Biochemist: A tyrosine on one of the target's helices lies against two loops of our nanobody binder. The target is a YlxR domain-containing protein from Chloroflexota, possibly just one domain, and numbering is sequential along each chain.

Target: MYQTKHIPIRTCVGCGAKEPQKNFIKIIRTKEKSIVIKLNNISDKDKSEGRSVYLCRSFNCWTEAIKKGKIERNIKANLSDKDKIIISEYMAKYRL

Starting binder: DVQLVESGGGLVNPGGSLRLSCAASGRYFEDLMMGWFRQAPGKEREFVVAIAFSDRTHDAVSLEGRFTISRDNAKNTVYLQINSLRPEDTAVYYCASSVTVRLSGPESPDHYDYWGQGTLVTVSS

This is the structural model for those sequences.
């Protein structure tokens, strides 16, 4: 007999894939209106809360979601061009 | 959890250089944001420099580029190169890490999850 942790299923805003949330990158607009990128396969120590979206660890999912306005719609805030560049640099390690 | 251990502090002459090391234990080192802070006696902890998991670096403008951060993922180690040392650089230097990246920047110590115990750098006057 063992205990299991429930890991919520989330949907990638870029491609629609449904996976455990630990498999995704999370972009959060915090209550303080800051934008945070979190890798959900790492510790829960920083428990930033706020409006968020989930993405596959895929550069293409990021570019499709931002192109179609899905990031900004879900976090209810605009991302500046500087913000988009910064996030693109962080996502770049997931290029094919 | 991540454990951080700084080393390389000591007494140096003005104008000299020093390299500090921060050895990290734990998993996912290359996915962490790593930063260096310092605290001089009687002062608040001050941001020095940080490196994100994309290897993008951020430095404190007031330090005029004298402090350079680098990362060696094979050794799970972050370095701080300090050049042109001045007496006002005397401080305990702390390594810190975070599992998140804030687009507003890496300067707030409140946003780092793990801290080392510090290594003392003394610049003779």
């Amino acid at each position: 007999m063992y205990q299991t942790k429930h890991i919520p299923i989330r949907t990638c805003v870029g491609c629609g894939a449904k996976e455990p949330q630990k498999n995704f990158i999370k972009i959060i607009r915090t209550k303080e209106k800051s934008i945070v990128i979190k890798l959900n396969n790492i510790s829960d120590k920083d428990k930033s809360e706020g409006r968020s979206v989930y993405l596959c660890r895929s550069f293409n999912c990021w570019t499709e979601a931002i192109k179609k306005g899905k990031i900004e719609r879900n976090i209810k805030a605009n991302l500046s061009d500087k913000d988009k560049i910064i996030i693109s640099e962080y996502m770049a390690k997931y290029r094919l | 959890d991540v454990q951080l251990v700084e080393s390389g502090g000591g007494l140096v002459n003005p104008g000299g250089s020093l390299r500090l090391s921060c050895a990290a234990s734990g998993r996912y080192f290359e996915d962490l944001m790593m930063g260096w802070f310092r605290q001089a006696p009687g002062k608040e902890r001050e941001f020095v420099v940080a490196i994100a998991f994309s290897d993008r670096t951020h430095d404190a403008v007031s330090l005029e580029g004298r402090f350079t951060i680098s990362r060696d993922n094979a050794k799970n180690t972050v370095y701080l190169q300090i050049n042109s040392l001045r007496p006002e650089d005397t401080a305990v230097y702390y390594c810190a890490s975070s599992v998140t990246v804030r687009l507003s920047g890496p300067e707030s110590p409140d946003h780092y999850d793990y801290w080392g115990q510090g290594t003392l750098v003394t610049v003779s006057s």

Structural biologist: That is Tyr90, which meets CDR2 and CDR3. CDR3 also pairs with the target strand carrying Ile35 and Ile37. Every structure and binding effect here is computed, not measured.

Biochemist: The binder's Thr100, in CDR3, touches target Val36 and Lys38 and hydrogen-bonds to Asp46. Could T100V boost affinity?

Structural biologist: Yes, it is predicted to, and this becomes the template, our best design so far. Valine gives up the hydrogen bond and rests against target Lys38 and Asp44. A methyl may suit the hydrocarbon stem of Lys38 better than a hydroxyl does.

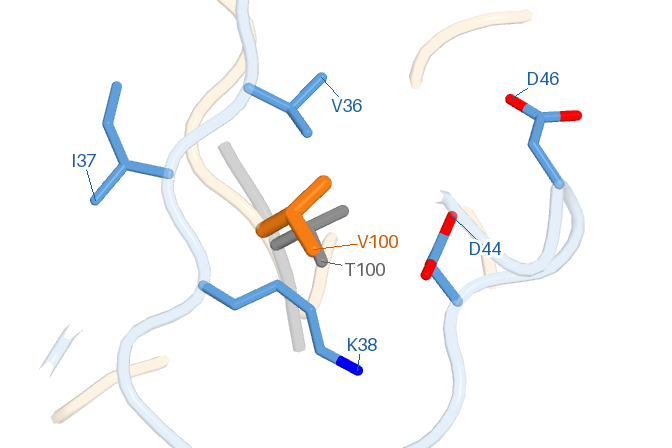
T100V (old side chain gray, new orange) with target Val36, Lys38, Asp44 and Asp46 in blue. Here and below, any dashes link polar atoms that lie close in one sampled model; the description keeps to bonds found in a majority of the models.

Biochemist: Further along CDR3, Leu103 nestles among target Ile35, Ile37, Asp83, Ile86 and Ile87. With L103V, is binding tightened or loosened?

Structural biologist: Greatly loosened, by the look of the prediction. Valine reaches the same residues, but being shorter, it probably fills this largely hydrophobic pocket less well.

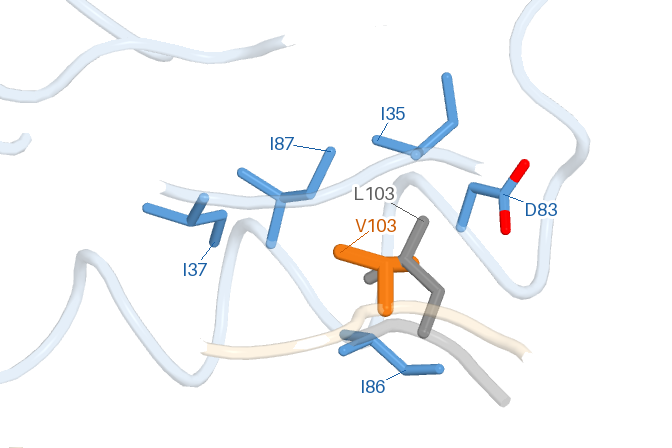
L103V with target Ile35, Ile37, Asp83, Ile86 and Ile87.

Biochemist: Our Val100 touches target Lys38 and Asp44, while Tyr112 grazes Lys45. Do V100M and Y112L together reduce binding?

Structural biologist: Yes, the prediction is weaker. Methionine trades Asp44 for Val36, Leu112 finds no lasting partner, and the binder's Arg102 loses its salt bridge to target Asp46. Neither mutation can be blamed individually.

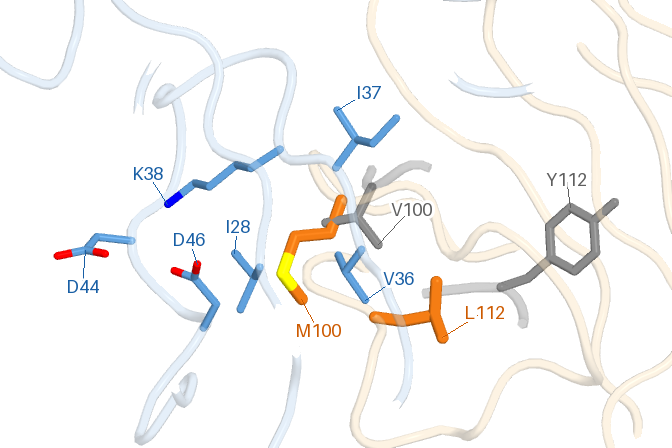
V100M and Y112L with target Val36, Lys38, Asp44 and Asp46.

Biochemist: Val99 of CDR3 sits against Ile42 and Asp44 in a target loop. Could V99L strengthen binding?

Structural biologist: No, predicted binding falls. Leucine only brushes target Lys38 and Leu39, and neighbouring CDR3 contacts with the loop disappear. Valine's compact shape seems to fit better.

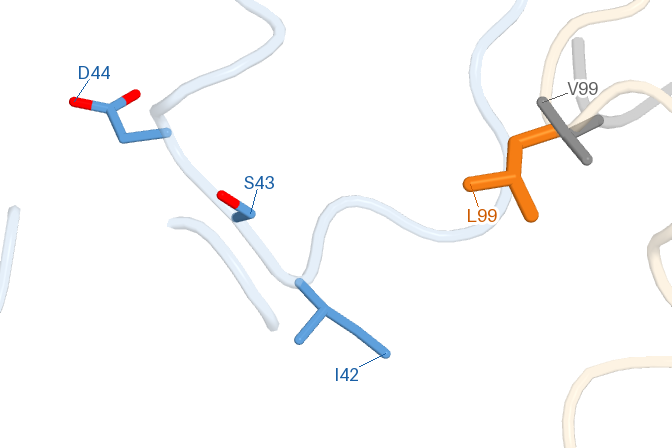
V99L with target Ile42, Ser43 and Asp44.

Biochemist: In CDR1, Tyr28 leans on target Asn40 and Ile42. Does Y28N tighten or loosen binding?

Structural biologist: It loosens it sharply in the model. Asparagine makes no lasting contact, the binder shifts, and CDR2 loses contacts with target Leu39 and Tyr90. The broad ring may steady the whole arrangement.

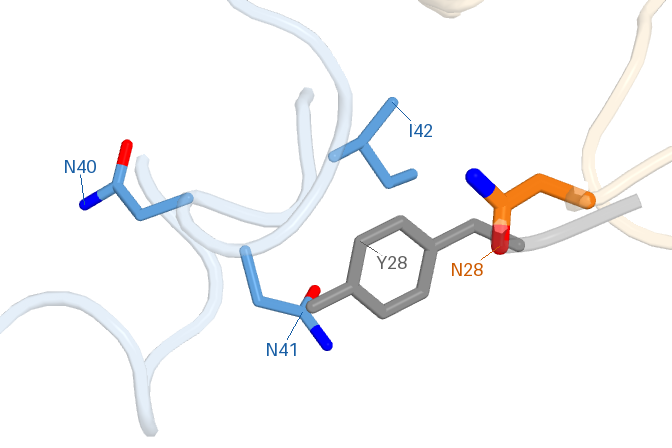
Y28N with target Asn40, Asn41 and Ile42.

Biochemist: The next trial pairs L103I, in the isoleucine-lined pocket, with P109E, where our proline skims target Lys45. Does that reduce binding?

Structural biologist: Yes, a large drop is predicted. Ile103 misses target Ile37 and Ile87, and Glu109 engages nothing steadily. Branching nearer the backbone may fit the pocket poorly, though losing proline's stiffness could also matter.

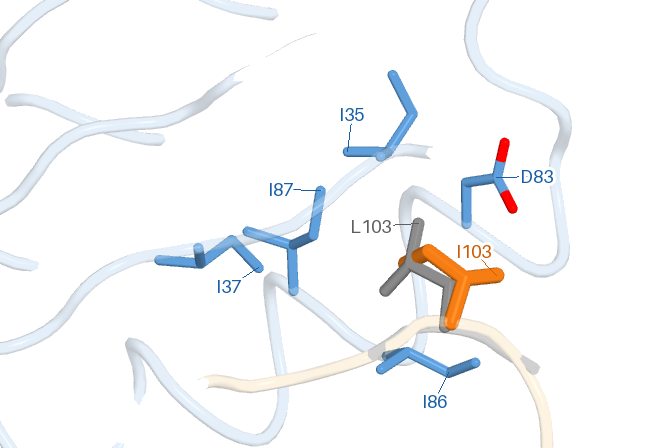
L103I with target Ile35, Ile37, Asp83, Ile86 and Ile87.

Biochemist: Back to our Tyr28, against target Asn40 and Ile42. Could Y28Q improve affinity?

Structural biologist: No, it is expected to lower it. Glutamine holds no steady contact, and the binder shifts again. A flexible amide apparently cannot replace the ring's flat surface.

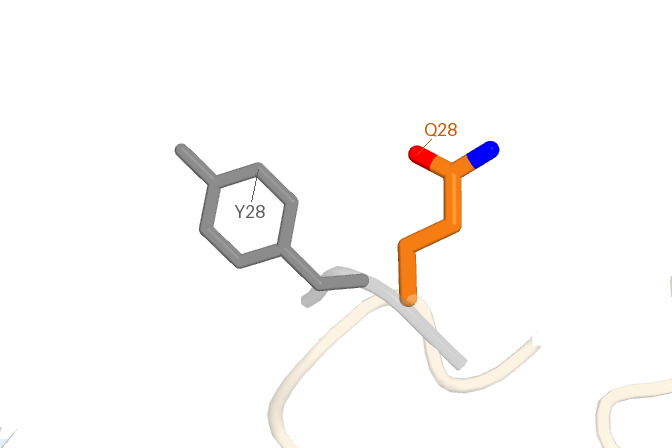
Y28Q, with the old binder laid onto the new pose and no target residue near enough to draw.

Biochemist: L103K replaces the leucine that contacts the target's isoleucines and Asp83. Tighter or looser?

Structural biologist: Far looser, as computed. The binder has no reliable placement, so I cannot describe contacts. Burying a charge among isoleucines is probably costly, even with Asp83 nearby.

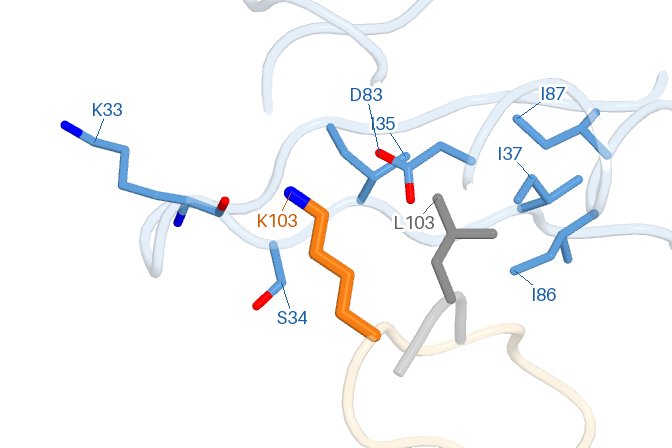
L103K laid onto the earlier pose, with target Ile35, Ile37, Asp83, Ile86 and Ile87.

Biochemist: Asp110 in CDR3 has a backbone hydrogen bond with target Lys45. Does D110R reduce binding?

Structural biologist: Yes, modelled binding declines. Arginine merely grazes target Glu32, and our Asp113 loses hold of target Asp44 and Lys45. Reversing the charge near that lysine may unsettle this stretch of CDR3.

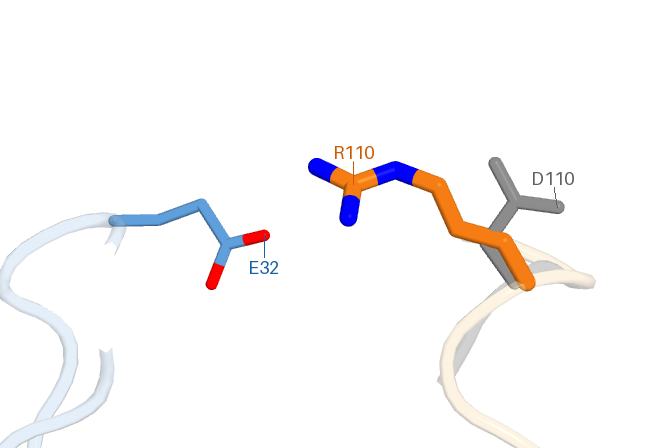
D110R, with the old binder laid onto the new pose, beside target Glu32.

Biochemist: Ser54 in CDR2 lightly touches target Glu89 and Tyr90. Could S54Y boost binding?

Structural biologist: No, the prediction is much worse. Tyrosine lies against Glu89 and hydrogen-bonds to its backbone, but CDR3 loses contacts with target Asp44 and Asp46. Accommodating bulk at the helix may cost the fit elsewhere.

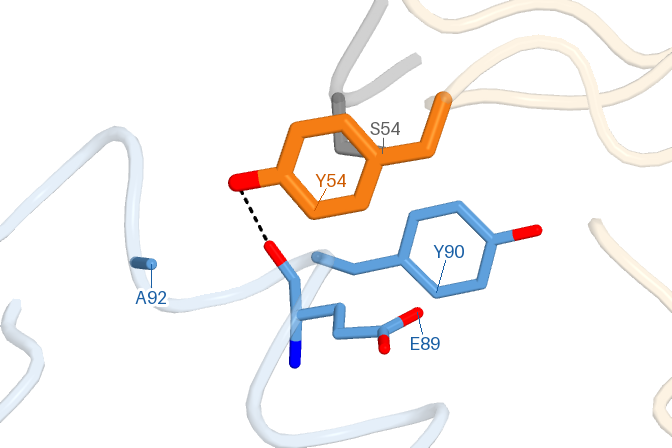
S54Y with target Glu89, Tyr90 and Ala92.

Biochemist: Y28V replaces our ring at target Asn40 and Ile42, and L103Y replaces our pocket leucine. Together, do they tighten or loosen binding?

Structural biologist: They loosen it severely in the prediction, which settles on no trustworthy arrangement. Valine may cover too little and tyrosine may crowd the pocket, but this trial cannot separate them.

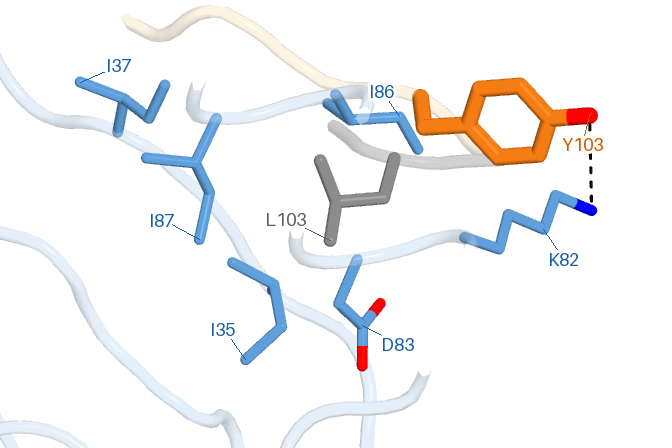
L103Y with target Ile35, Ile37, Asp83, Ile86 and Ile87.

Biochemist: Our Tyr28 and Val99 share target Ile42, and touch Asn40 and Asp44 respectively. Does Y28S with V99L reduce binding?

Structural biologist: Yes, it is computed to. Serine keeps no stable contact, and leucine just skims target Lys38 and Asp44. Both positions release Ile42, a plausible cause, though V99L already fares worse alone.

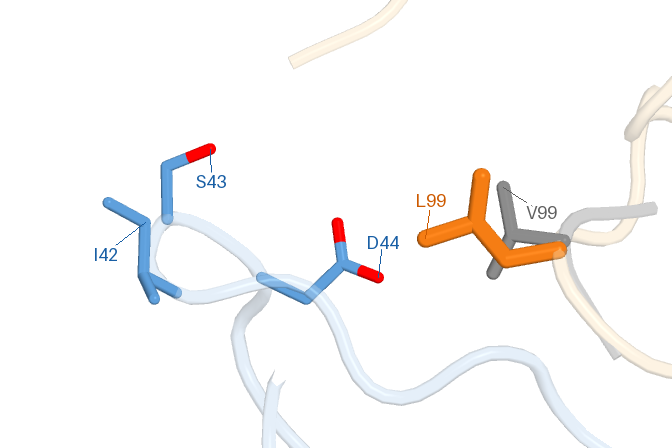
V99L with target Ile42, Ser43 and Asp44.

Biochemist: V99T keeps the shape of our valine against target Ile42 and Asp44 but adds a hydroxyl. Could it raise affinity?

Structural biologist: No, expected affinity drops. Threonine leaves both, only brushing target Ile37, Lys38 and Leu39. Considering leucine too, the position seems to need both compactness and a nonpolar surface.

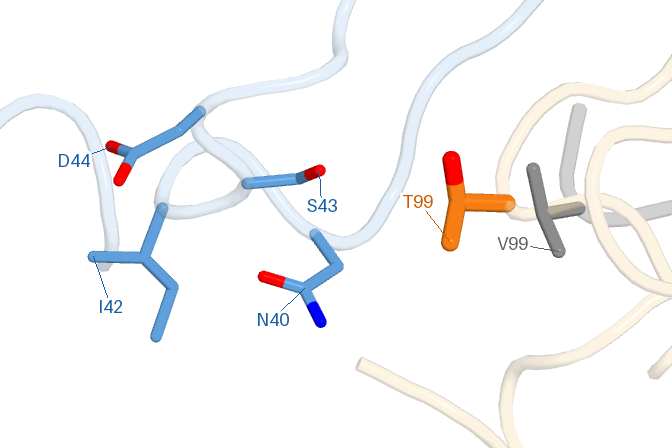
V99T with target Asn40, Ile42, Ser43 and Asp44.

Biochemist: Arg27 in CDR1 grazes target Ile42, and Glu107 in CDR3 has no steady partner. With R27K and E107Y, is binding tightened or loosened?

Structural biologist: Greatly tightened, the prediction says, making this the new template. Lys27 still only grazes Ile42, and Tyr107 stays unengaged. Backbone hydrogen bonds appear from our Phe53 to target Lys93 and our Val99 to target Asn40, while other CDR3 contacts vanish. The mutated residues' own contacts don't explain the gain, and neither earns separate credit.

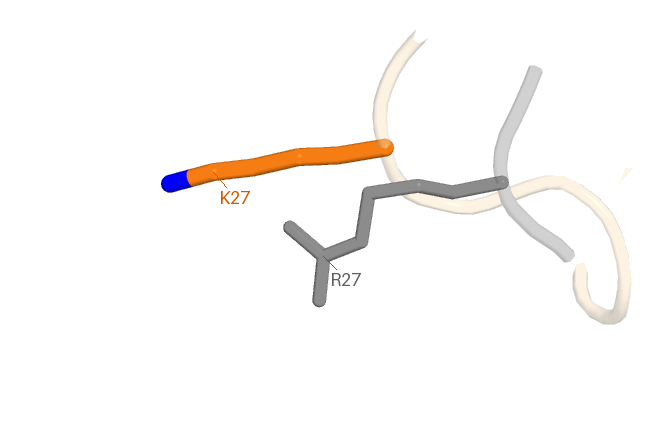
R27K, with no target residue near enough to draw.

Biochemist: In this template, Leu103 touches target Ile35, Asp83 and Ile87, and pairs with Ile35 through the backbone. Does L103F reduce binding?

Structural biologist: Yes, heavily, according to the model. Phenylalanine keeps those contacts and adds target Ile37 and Ile86, but our Phe53 loses target Tyr94 and its hydrogen bond to Lys93. The ring may be too bulky to fit without disturbing CDR2.

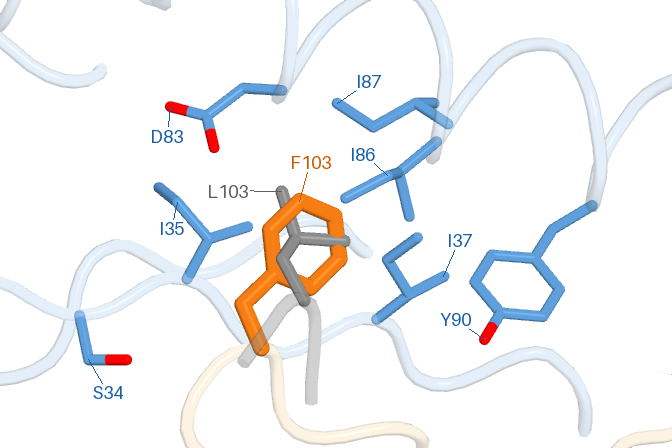
L103F with target Ile35, Ile37, Asp83, Ile86, Ile87 and Tyr90.

Biochemist: Our Tyr28 still rests on target Asn40 and Ile42. Could Y28H boost binding?

Structural biologist: No, predicted binding weakens. Histidine keeps Asn40 but loses Ile42, and our Phe53 leaves target Tyr94. A smaller, more polar ring probably covers the isoleucine poorly.

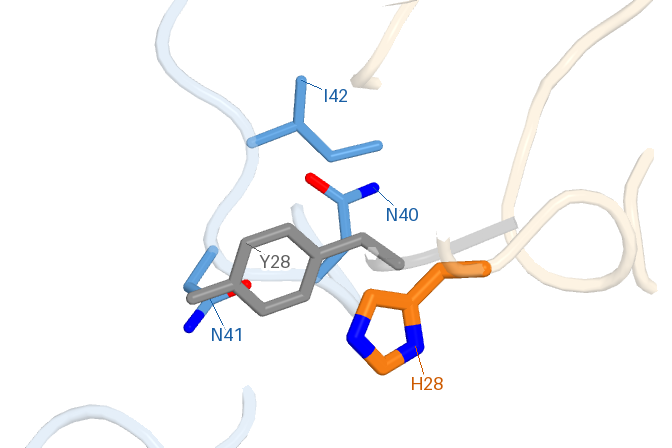
Y28H with target Asn40, Asn41 and Ile42.

Biochemist: Which design comes out best overall?

Structural biologist: The one carrying T100V, R27K and E107Y. It is predicted to bind far better than the start, with a confidently modelled interface.

Final binder: DVQLVESGGGLVNPGGSLRLSCAASGKYFEDLMMGWFRQAPGKEREFVVAIAFSDRTHDAVSLEGRFTISRDNAKNTVYLQINSLRPEDTAVYYCASSVVVRLSGPYSPDHYDYWGQGTLVTVSS

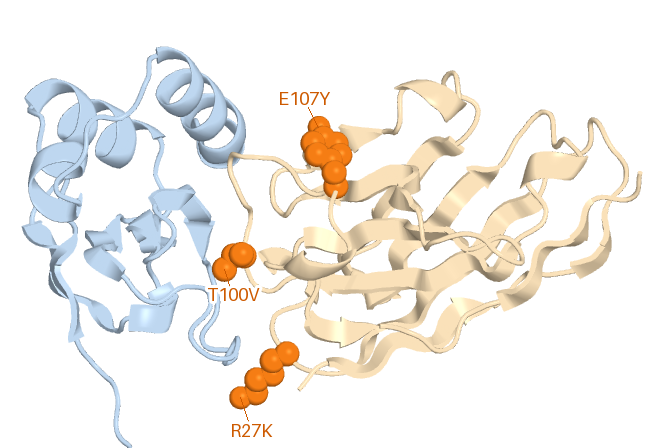
The final complex, target pale blue and binder pale orange, with side chains that differ from the start as orange spheres.

Biochemist: So what does this target want from a binder?

Structural biologist: The predictions favor a CDR3 whose Val101 and Leu103 pair backbone to backbone with target Ile37 and Ile35. Position 103 wants leucine in the isoleucine pocket, 99 a compact nonpolar valine against Ile42, and 100 valine over threonine beside Lys38. Position 28 wants tyrosine's broad ring across Asn40 and Ile42. Lys27 and Tyr107 are favored as a pair, for unclear reasons.

At the target's helix, CDR2 surrounds Tyr90, with our Phe53 reaching Tyr94 and our Arg56 forming a salt bridge to Glu89, though those two binder residues go untested.

The predictions disfavor shorter, bulkier or charged residues at 103, smaller ones at 28, leucine or threonine at 99, tyrosine at 54 and arginine at 110. An added contact is no guarantee: both Tyr54 and Phe103 gain some while predicted binding falls steeply.